Engineer: A phenylalanine on a target helix, with methionines beside it, marks this site on the UPF0178 protein Hhal_1913.

The target sequence is MRIWVDADACPGAIKEILFRAAQRTGVELTLVANHPIRVPPSPVIRSVQVAAGFDVADHEIVRRVAAGDLVITGDIPLAAEVIEAGAQALNPRGERYTPETIRERLNMRDFMDTLRASGVDTGGSAALSQRDRQAFANELDRILARRPSQG

The starting minibinder is MTRDEEILAYGRRLLAKSKALIERFRRTGEVPGAALRELEETYEDVLRAFLKFEPMVERKERARRQ

Structure prediction before any mutation:
């Protein structure tokens, strides 16, 4: 299992949780962004800088992801693609995307965009809370504890 | 059928399907509670927006006929 992070929209507190988890478990952690990201010195933590542009980081993650990997993202289209590749997806609020729900969530998101284009005001999203950070840490620990052994 | 009527018809079908899926997941427990809660929140947001859209279409129809 390797962990890939869509880091352009990943909160700093979530990155810190990921850094500690990677150092504790030895699971490889790669952050992908269109800008430089500072990471702690570690043999298992690295960053990859990609060119600026729409979906460039997403495409890089999809190209590299393998079955059994974990992807940290709040972007539903990216989550759907990596789940189709046999990976798991976890958002920064600690919520797992599942094969059973992801298609319907995509359909609803696309319809929301259609309504916005028709003039409907849909409102914004809530900020990341301390409860969200704890939920993320708990779900991450569950995923890492259940990962298949290499040996 | 007009563009707005197509959007209305699709939205009704999508919301009915999504509601049925949510009810199944509540009954069976086949997905994690966090995934179900996220699906429910998405459904509620779309429903709220759709309920704003319906009267906009009705208002447009009245204005066109007057």
């Amino acid at each position: 299992m390797r962990i890939w992070v869509d880091a352009d929209a990943c909160p700093g507190a979530i990155k810190e949780i990921l850094f500690r988890a990677a150092q504790r478990t030895g699971v490889e952690l790669t952050l992908v962004a269109n800008h430089p990201i500072r990471v702690p010195p570690s043999p298992v933590i690295r960053s990859v800088q990609v060119a600026a542009g729409f979906d460039v980081a997403d495409h890089e993650i999809v190209r590299r992801v393998a079955a059994g990997d974990l992807v940290i993202t709040g972007d539903i289209p990216l989550a759907a693609e990596v789940i189709e590749a046999g990976a798991q997806a976890l958002n920064p609020r600690g919520e797992r995307y599942t094969p059973e729900t992801i298609r319907e969530r995509l359909n609803m998101r696309d319809f929301m965009d259609t309504l916005r284009a028709s003039g409907v005001d849909t409102g914004g999203s809530a900020a990341l809370s301390q409860r969200d950070r704890q939920a993320f840490a708990n779900e991450l620990d569950r995923i890492l504890a259940r990962r298949p052994s290499q040996g | 059928m007009t563009r707005d009527e197509e959007i209305l018809a699709y939205g009704r079908r999508l919301l009915a399907k999504s509601k049925a899926l949510i009810e199944r997941f509540r009954r069976t427990g086949e997905v994690p509670g966090a995934a179900l809660r996220e699906l429910e929140e998405t459904y509620e947001d779309v429903l709220r927006a759709f309920l704003k859209f319906e009267p906009m279409v009705e208002r447009k129809e009245r204005a066109r006929r007057q």

How do they meet?

Analyst: Every structure and outcome here is predicted, and none is measured. The binder lays two helices across the target's Phe111, Met108 and Met112, and beside its charged Glu95, Glu104 and Arg105. The binder has 66 residues, and every target residue we discuss is numbered above that.

Engineer: What does A35L do?

Analyst: Ala35, on helix 2, only grazes Arg96, Thr98 and Thr101. The candidate underperforms in silico and cannot be placed reliably. Leucine may fit this spot poorly.

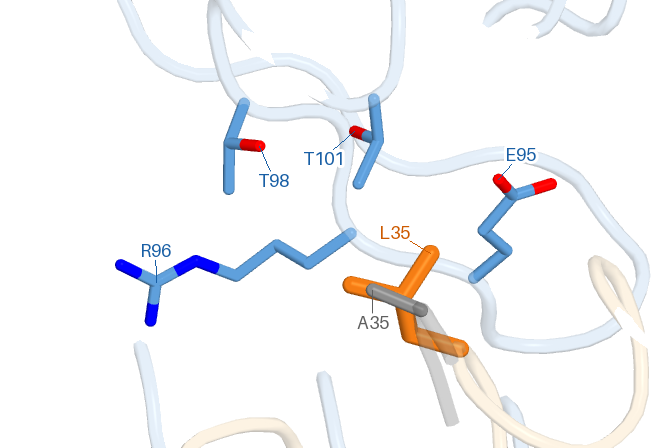
A35L near target Arg96, Thr98 and Thr101, with the old side chain gray, the new one orange and target residues blue. Throughout, dashed lines are the polar contacts of just the one model drawn; the description keeps to bonds found in a majority of the models.

Engineer: And G11Y with K52M?

Analyst: Gly11 on helix 1 skims Phe111, while Lys52 on helix 2 rests against Val120 and hydrogen-bonds to the Asp121 backbone. The pair is strongly disfavored by the calculation, with no dependable binding mode. Tyrosine may crowd Phe111, and methionine's side chain cannot donate that hydrogen bond.

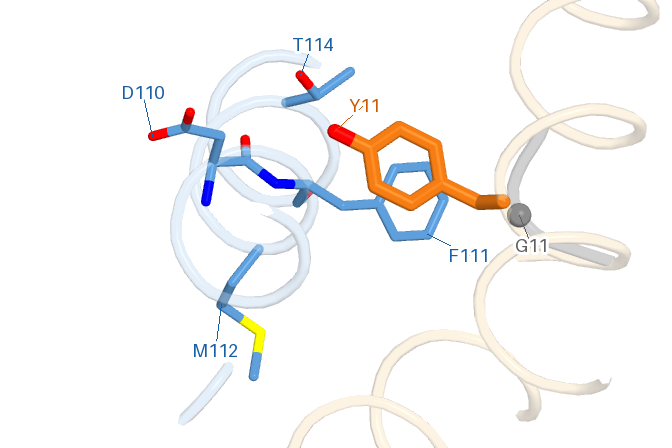
G11Y, overlaid on the parent pose, near target Phe111 and Thr114.

Engineer: What about S18N and A35I?

Analyst: Ser18 hydrogen-bonds to Glu104 and touches Met108, and Ala35 makes only slight contact. Predicted binding is about unchanged. Asn18 keeps both partners and Ile35 meets Thr98, so a larger residue at 35 is not always costly.

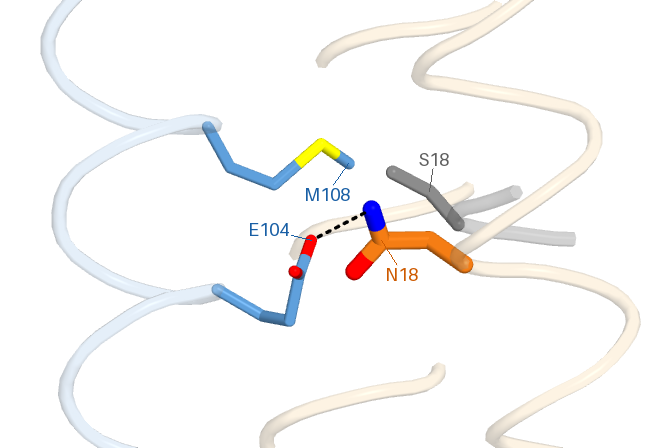
S18N beside target Glu104 and Met108.

Engineer: Suppose we combine G11M, A35H, L39I and D45L.

Analyst: Leu39 lies against Glu104, Arg105 and Met108, whereas Gly11, Ala35 and Asp45 hardly reach the target. This set is predicted to weaken binding greatly, and no trustworthy complex emerges. Bulk at 11 is again a suspect, as is reshaping the well-packed position 39.

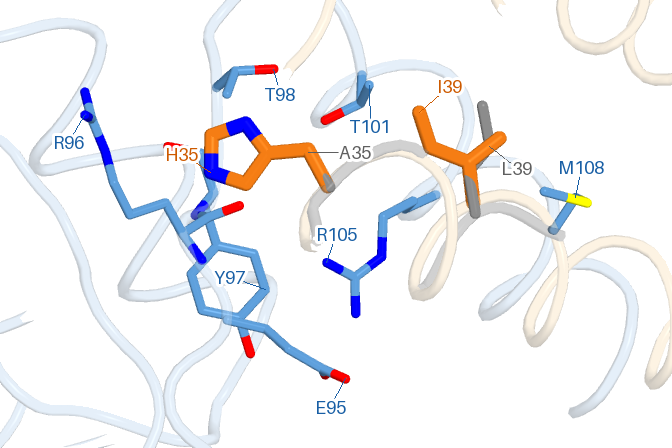
L39I and A35H, overlaid on the parent pose, near target Arg96, Arg105 and Met108.

Engineer: How do E38N and T42E fare?

Analyst: Glu38 forms a salt bridge with Arg105 but sits near the equally negative Glu95. Thr42, a helical turn along, touches Met108. The candidate is expected to enhance affinity and becomes the parent sequence. Glu42 takes over the salt bridge and still meets Met108, while neutral Asn38 rests on Glu95. Together they probably relieve repulsion while keeping Arg105 paired.

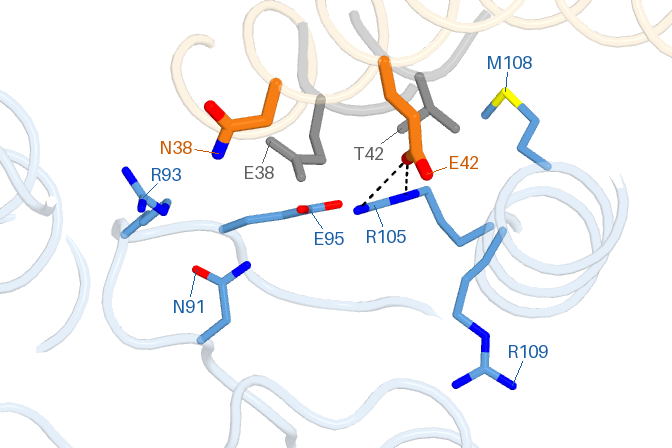
E38N and T42E with target Glu95, Arg105 and Met108.

Engineer: What comes of Y10Q, A35R, F50H and F53Y?

Analyst: Tyr10 and Phe50 contact Phe111, Ala35 grazes Glu95 and Arg96, and Phe53 covers Leu115, Ser118 and Val120. The calculation rates this level with the parent sequence. Gln10 and Tyr53 keep those contacts, His50 loosens, and Arg35 reaches Thr98 and the like-charged Arg96. Small gains and losses may cancel.

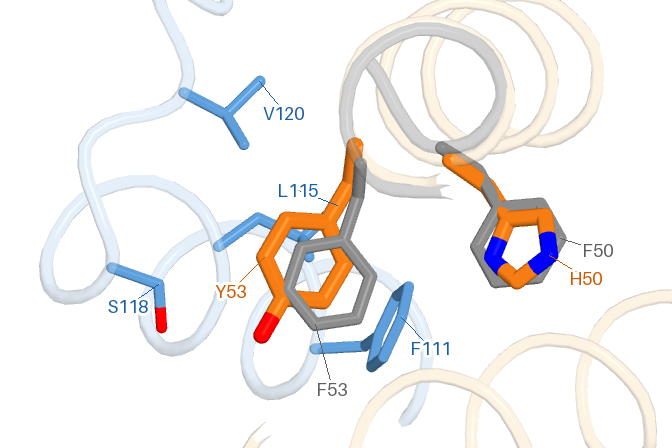
F53Y and F50H with target Phe111, Leu115, Ser118 and Val120.

Engineer: And I7W, Y10T, S18H and V46M?

Analyst: Ile7 touches Phe111 and Thr114, Tyr10 touches Phe111, Ser18 bonds to Glu104, and Val46 sits among Met108, Phe111 and Met112. These mutations are expected to reduce affinity. Trp7 adds Leu115, but the binder shifts, the Glu104 bond disappears, and Leu14, Leu39 and Met46 all lose Met108. The added bulk may lever the helices out of place.

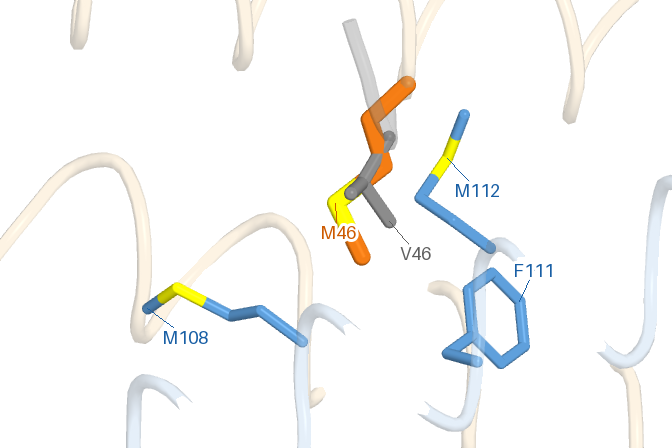
V46M among target Met108, Phe111 and Met112.

Engineer: What does E41S do alone?

Analyst: Glu41 merely brushes Arg131. Modelled binding holds steady. Ser41 has no lasting contact, which suggests a peripheral position.

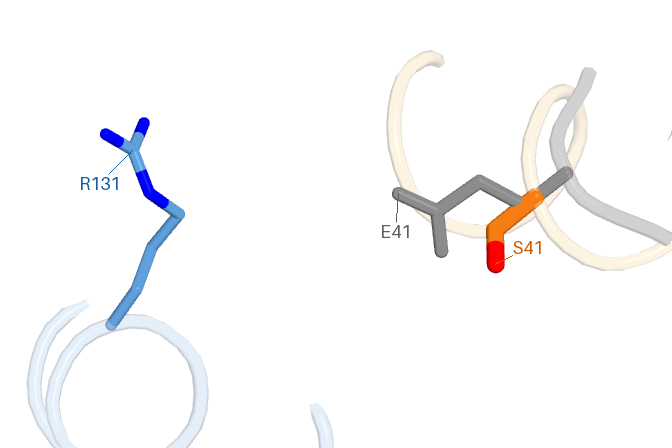
E41S near target Arg131.

Engineer: And Y10R?

Analyst: Tyr10 leans on Phe111. The candidate ties with the parent sequence in silico. Arg10 only skims Phe111 and Thr114, so this aromatic contact seems dispensable.

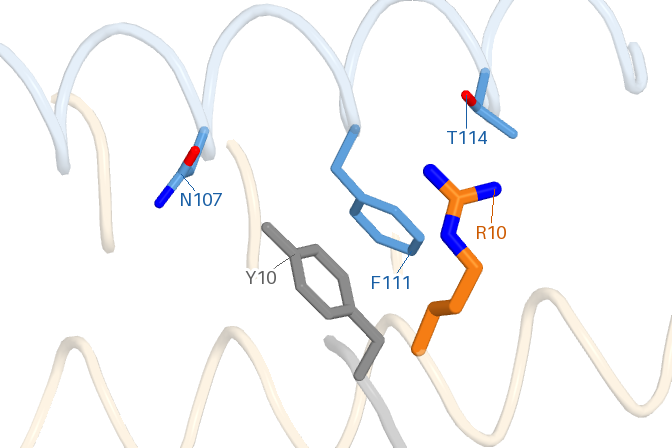
Y10R near target Asn107, Phe111 and Thr114.

Engineer: Consider F25Y, N38Q, E42T and P55A.

Analyst: Phe25 touches Thr101, Asn38 touches Glu95, Glu42 engages Arg105 and Met108, and Pro55 has no regular partner. Expected affinity stays about the same. Tyr25 loosens, but Gln38 and Thr42 both hydrogen-bond to Arg105, and Gln38 also bonds to the Arg96 backbone. Those bonds may compensate for the lost salt bridge.

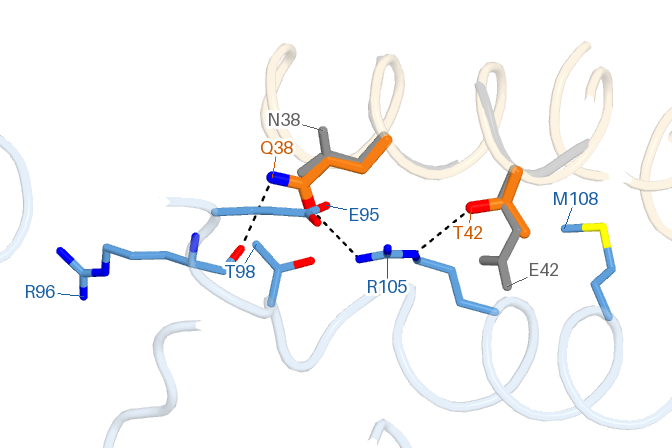
N38Q and E42T near target Glu95, Arg96 and Arg105, with the parent binder overlaid on the new pose.

Engineer: What about E42F?

Analyst: Glu42 pairs with Arg105 and lies on Met108. The mutation is predicted to weaken binding sharply, leaving no reliable arrangement. Unlike glutamate or threonine, phenylalanine offers Arg105 no side-chain oxygen, and its ring may be too large.

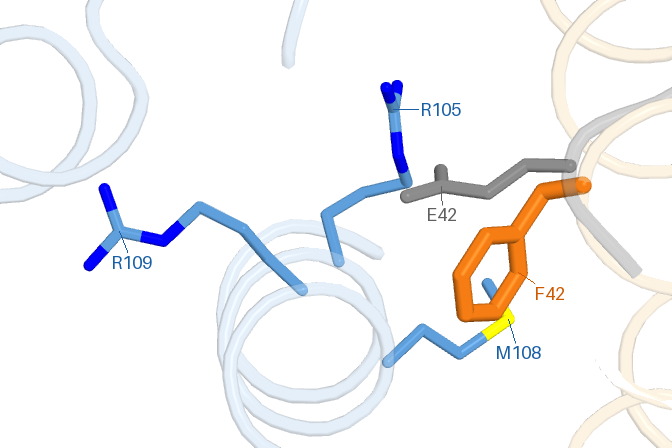
E42F, overlaid on the parent pose, near target Arg105, Met108 and Arg109.

Engineer: How about R3P, P32N, A35V and V46L?

Analyst: Arg3 has no stable contact, Pro32 in the connecting loop touches Glu139, Ala35 grazes Glu95 and Arg96, and Val46 meets Met108, Phe111 and Met112. The candidate is favored by the calculation, and all four mutations carry forward. Asn32 hydrogen-bonds to Glu139, Val35 rests on Glu95, and Leu46 keeps valine's partners. The new bond or fuller hydrophobic packing could be responsible, but neither is isolated.

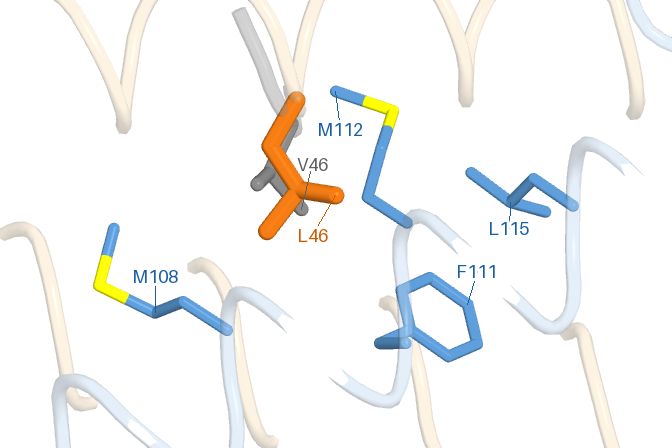
V46L among target Met108, Phe111, Met112 and Leu115.

Engineer: And L21V, V35L, L46D and A49K?

Analyst: Leu21 contacts Glu104, Val35 contacts Glu95, Leu46 occupies the patch around Phe111, and Ala49 touches Met112. This underperforms by a wide margin in silico, with no credible placement. Burying charges against that greasy patch is a likely cost, though Leu35 is also disfavored alone in the starting design.

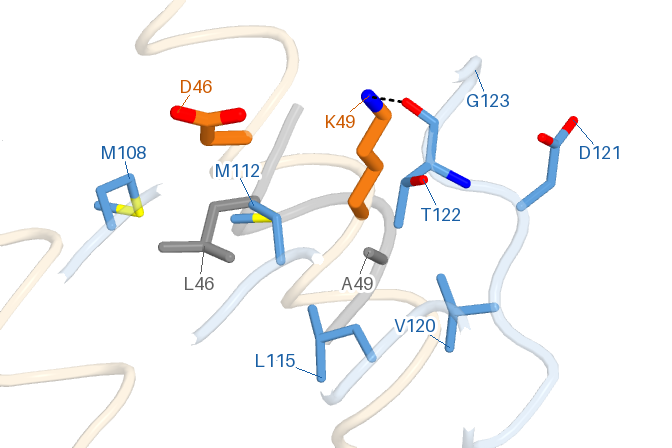
L46D and A49K near target Met108, Met112 and Leu115.

Engineer: What happens with V35A?

Analyst: Val35 sits against Glu95. The return to alanine outperforms the parent sequence in silico and is kept. Ala35 still touches Glu95, and Asn32 gains hydrogen bonds to the backbone of Gly94 and Arg96. The smaller side chain plausibly lets the loop settle closer, so valine's group of mutations probably advances despite it.

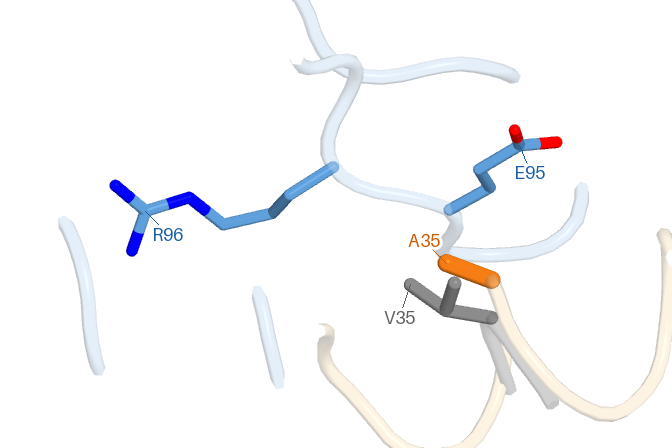
V35A beside target Glu95 and Arg96.

Engineer: What about N38K and K52L?

Analyst: Asn38 now hydrogen-bonds to Glu95, and Lys52 holds Val120 and the Asp121 backbone. The pair is expected to reduce affinity greatly. Lys38 leaves Glu95 for the positive Arg105, and Leu52 keeps only Val120. Either lost hydrogen bond could matter.

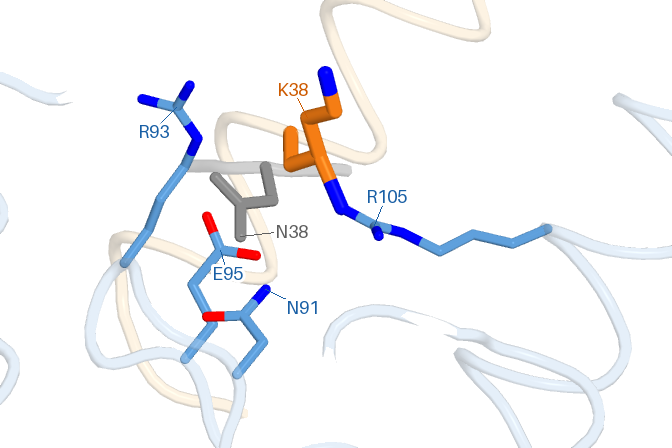
N38K near target Arg93, Glu95 and Arg105.

Engineer: Take R37Y, N38Q, L46F and F53L.

Analyst: Arg37 lies against the like-charged Arg131, Asn38 bonds to Glu95, Leu46 fills the hydrophobic patch, and Phe53 spans Leu115, Ser118 and Val120. The candidate is heavily disfavored by the calculation. Gln38 loses the Glu95 bond and Leu53 loses Ser118, yet Tyr37 and Phe46 keep their partners. Phe46 may be too bulky, but the contacts do not explain so large a drop.

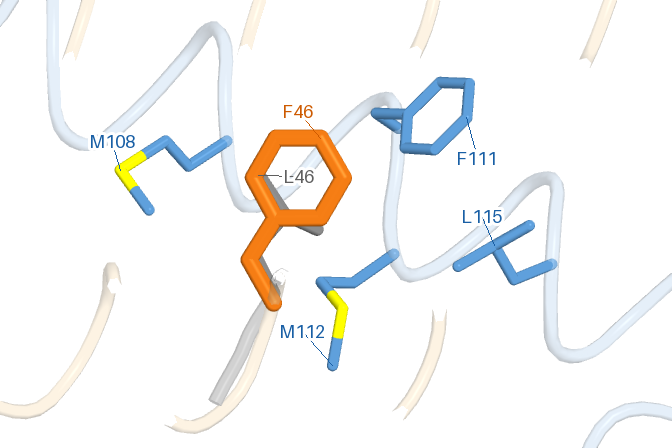
L46F among target Met108, Phe111, Met112 and Leu115.

Engineer: And D45Q?

Analyst: Asp45 scarcely reaches Met112. The prediction hardly moves. Gln45 is just as marginal, so charge here seems unimportant.

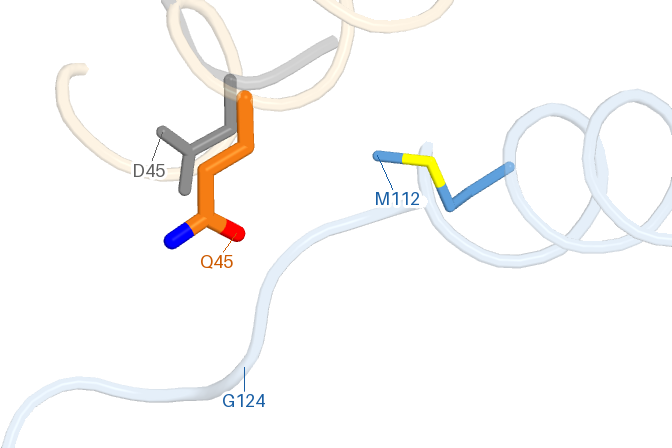
D45Q near target Met112 and Gly124.

Engineer: How do E30D, R37V, K52R and F53Y fare?

Analyst: Glu30 sits near Glu100 and Arg37 against Arg131, both like-charge pairings. Lys52 and Phe53 hold the stretch from Leu115 to Asp121. The set is predicted to weaken binding. Arg52 and Tyr53 preserve their contacts, while Asp30 and Val37 disengage. Lost packing at 37 may outweigh any relief of repulsion, though the cause is unclear.

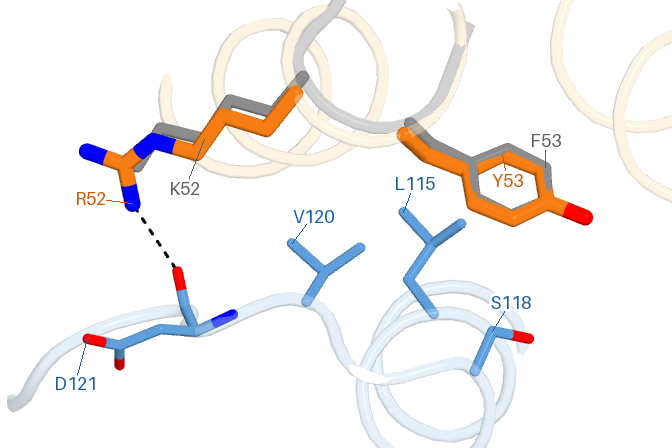
F53Y and K52R with target Leu115, Ser118, Val120 and Asp121.

Engineer: What about Y10K, N32S, N38Q and E42D?

Analyst: Tyr10 touches Phe111, Asn32 bonds to Gly94, Arg96 and Glu139, Asn38 bonds to Glu95, and Glu42 pairs with Arg105. This candidate underperforms in silico. Asp42 keeps the salt bridge and Lys10 skims Phe111, but Ser32 and Gln38 make none of the former hydrogen bonds. Since positions 10 and 38 tolerate similar changes in other candidates, the shorter Ser32 is the leading suspect.

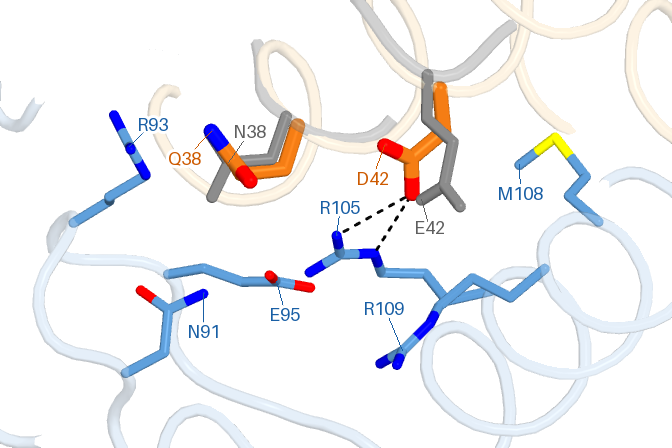
N38Q and E42D with target Glu95, Arg105 and Met108.

Engineer: Which design stands best overall?

Analyst: The one carrying R3P, P32N, E38N, T42E and V46L, with alanine restored at 35. It is predicted to bind far more strongly than the start.

Its sequence is MTPDEEILAYGRRLLAKSKALIERFRRTGEVNGAALRNLEEEYEDLLRAFLKFEPMVERKERARRQ

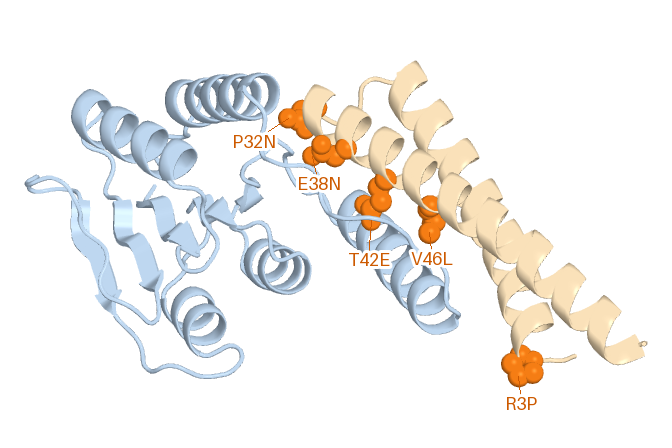
The final complex, with the target pale blue, the binder pale orange and side chains that differ from the start as orange spheres.

Engineer: So what does this target want from a binder?

Analyst: The predictions favor a hydrophobic center with polar anchors around it. Binder Ile7, Leu14, Leu46 and Phe50 surround target Phe111, with the medium aliphatic side chain at 46 also meeting Met108 and Met112. An aromatic residue at 53 covers Leu115 and Val120, and a hydrogen-bond donor at 52 reaches the Asp121 backbone.

At the polar end, they favor Asn32 bonding to the target's loop and Glu139, a small Ala35 nearby, and a neutral amide at 38 facing Glu95. Position 42 supplies an acid or another hydrogen-bond acceptor for Arg105, and position 18 a small donor for Glu104. Positions 10, 41 and 45 appear tolerant.

The predictions argue against phenylalanine at 42 and leucine at 35. Less certainly, because the mutations come in groups, they also disfavor bulk at 11, charge at 46 or 49, a ring at 46, lysine at 38 and a nonpolar residue at 52.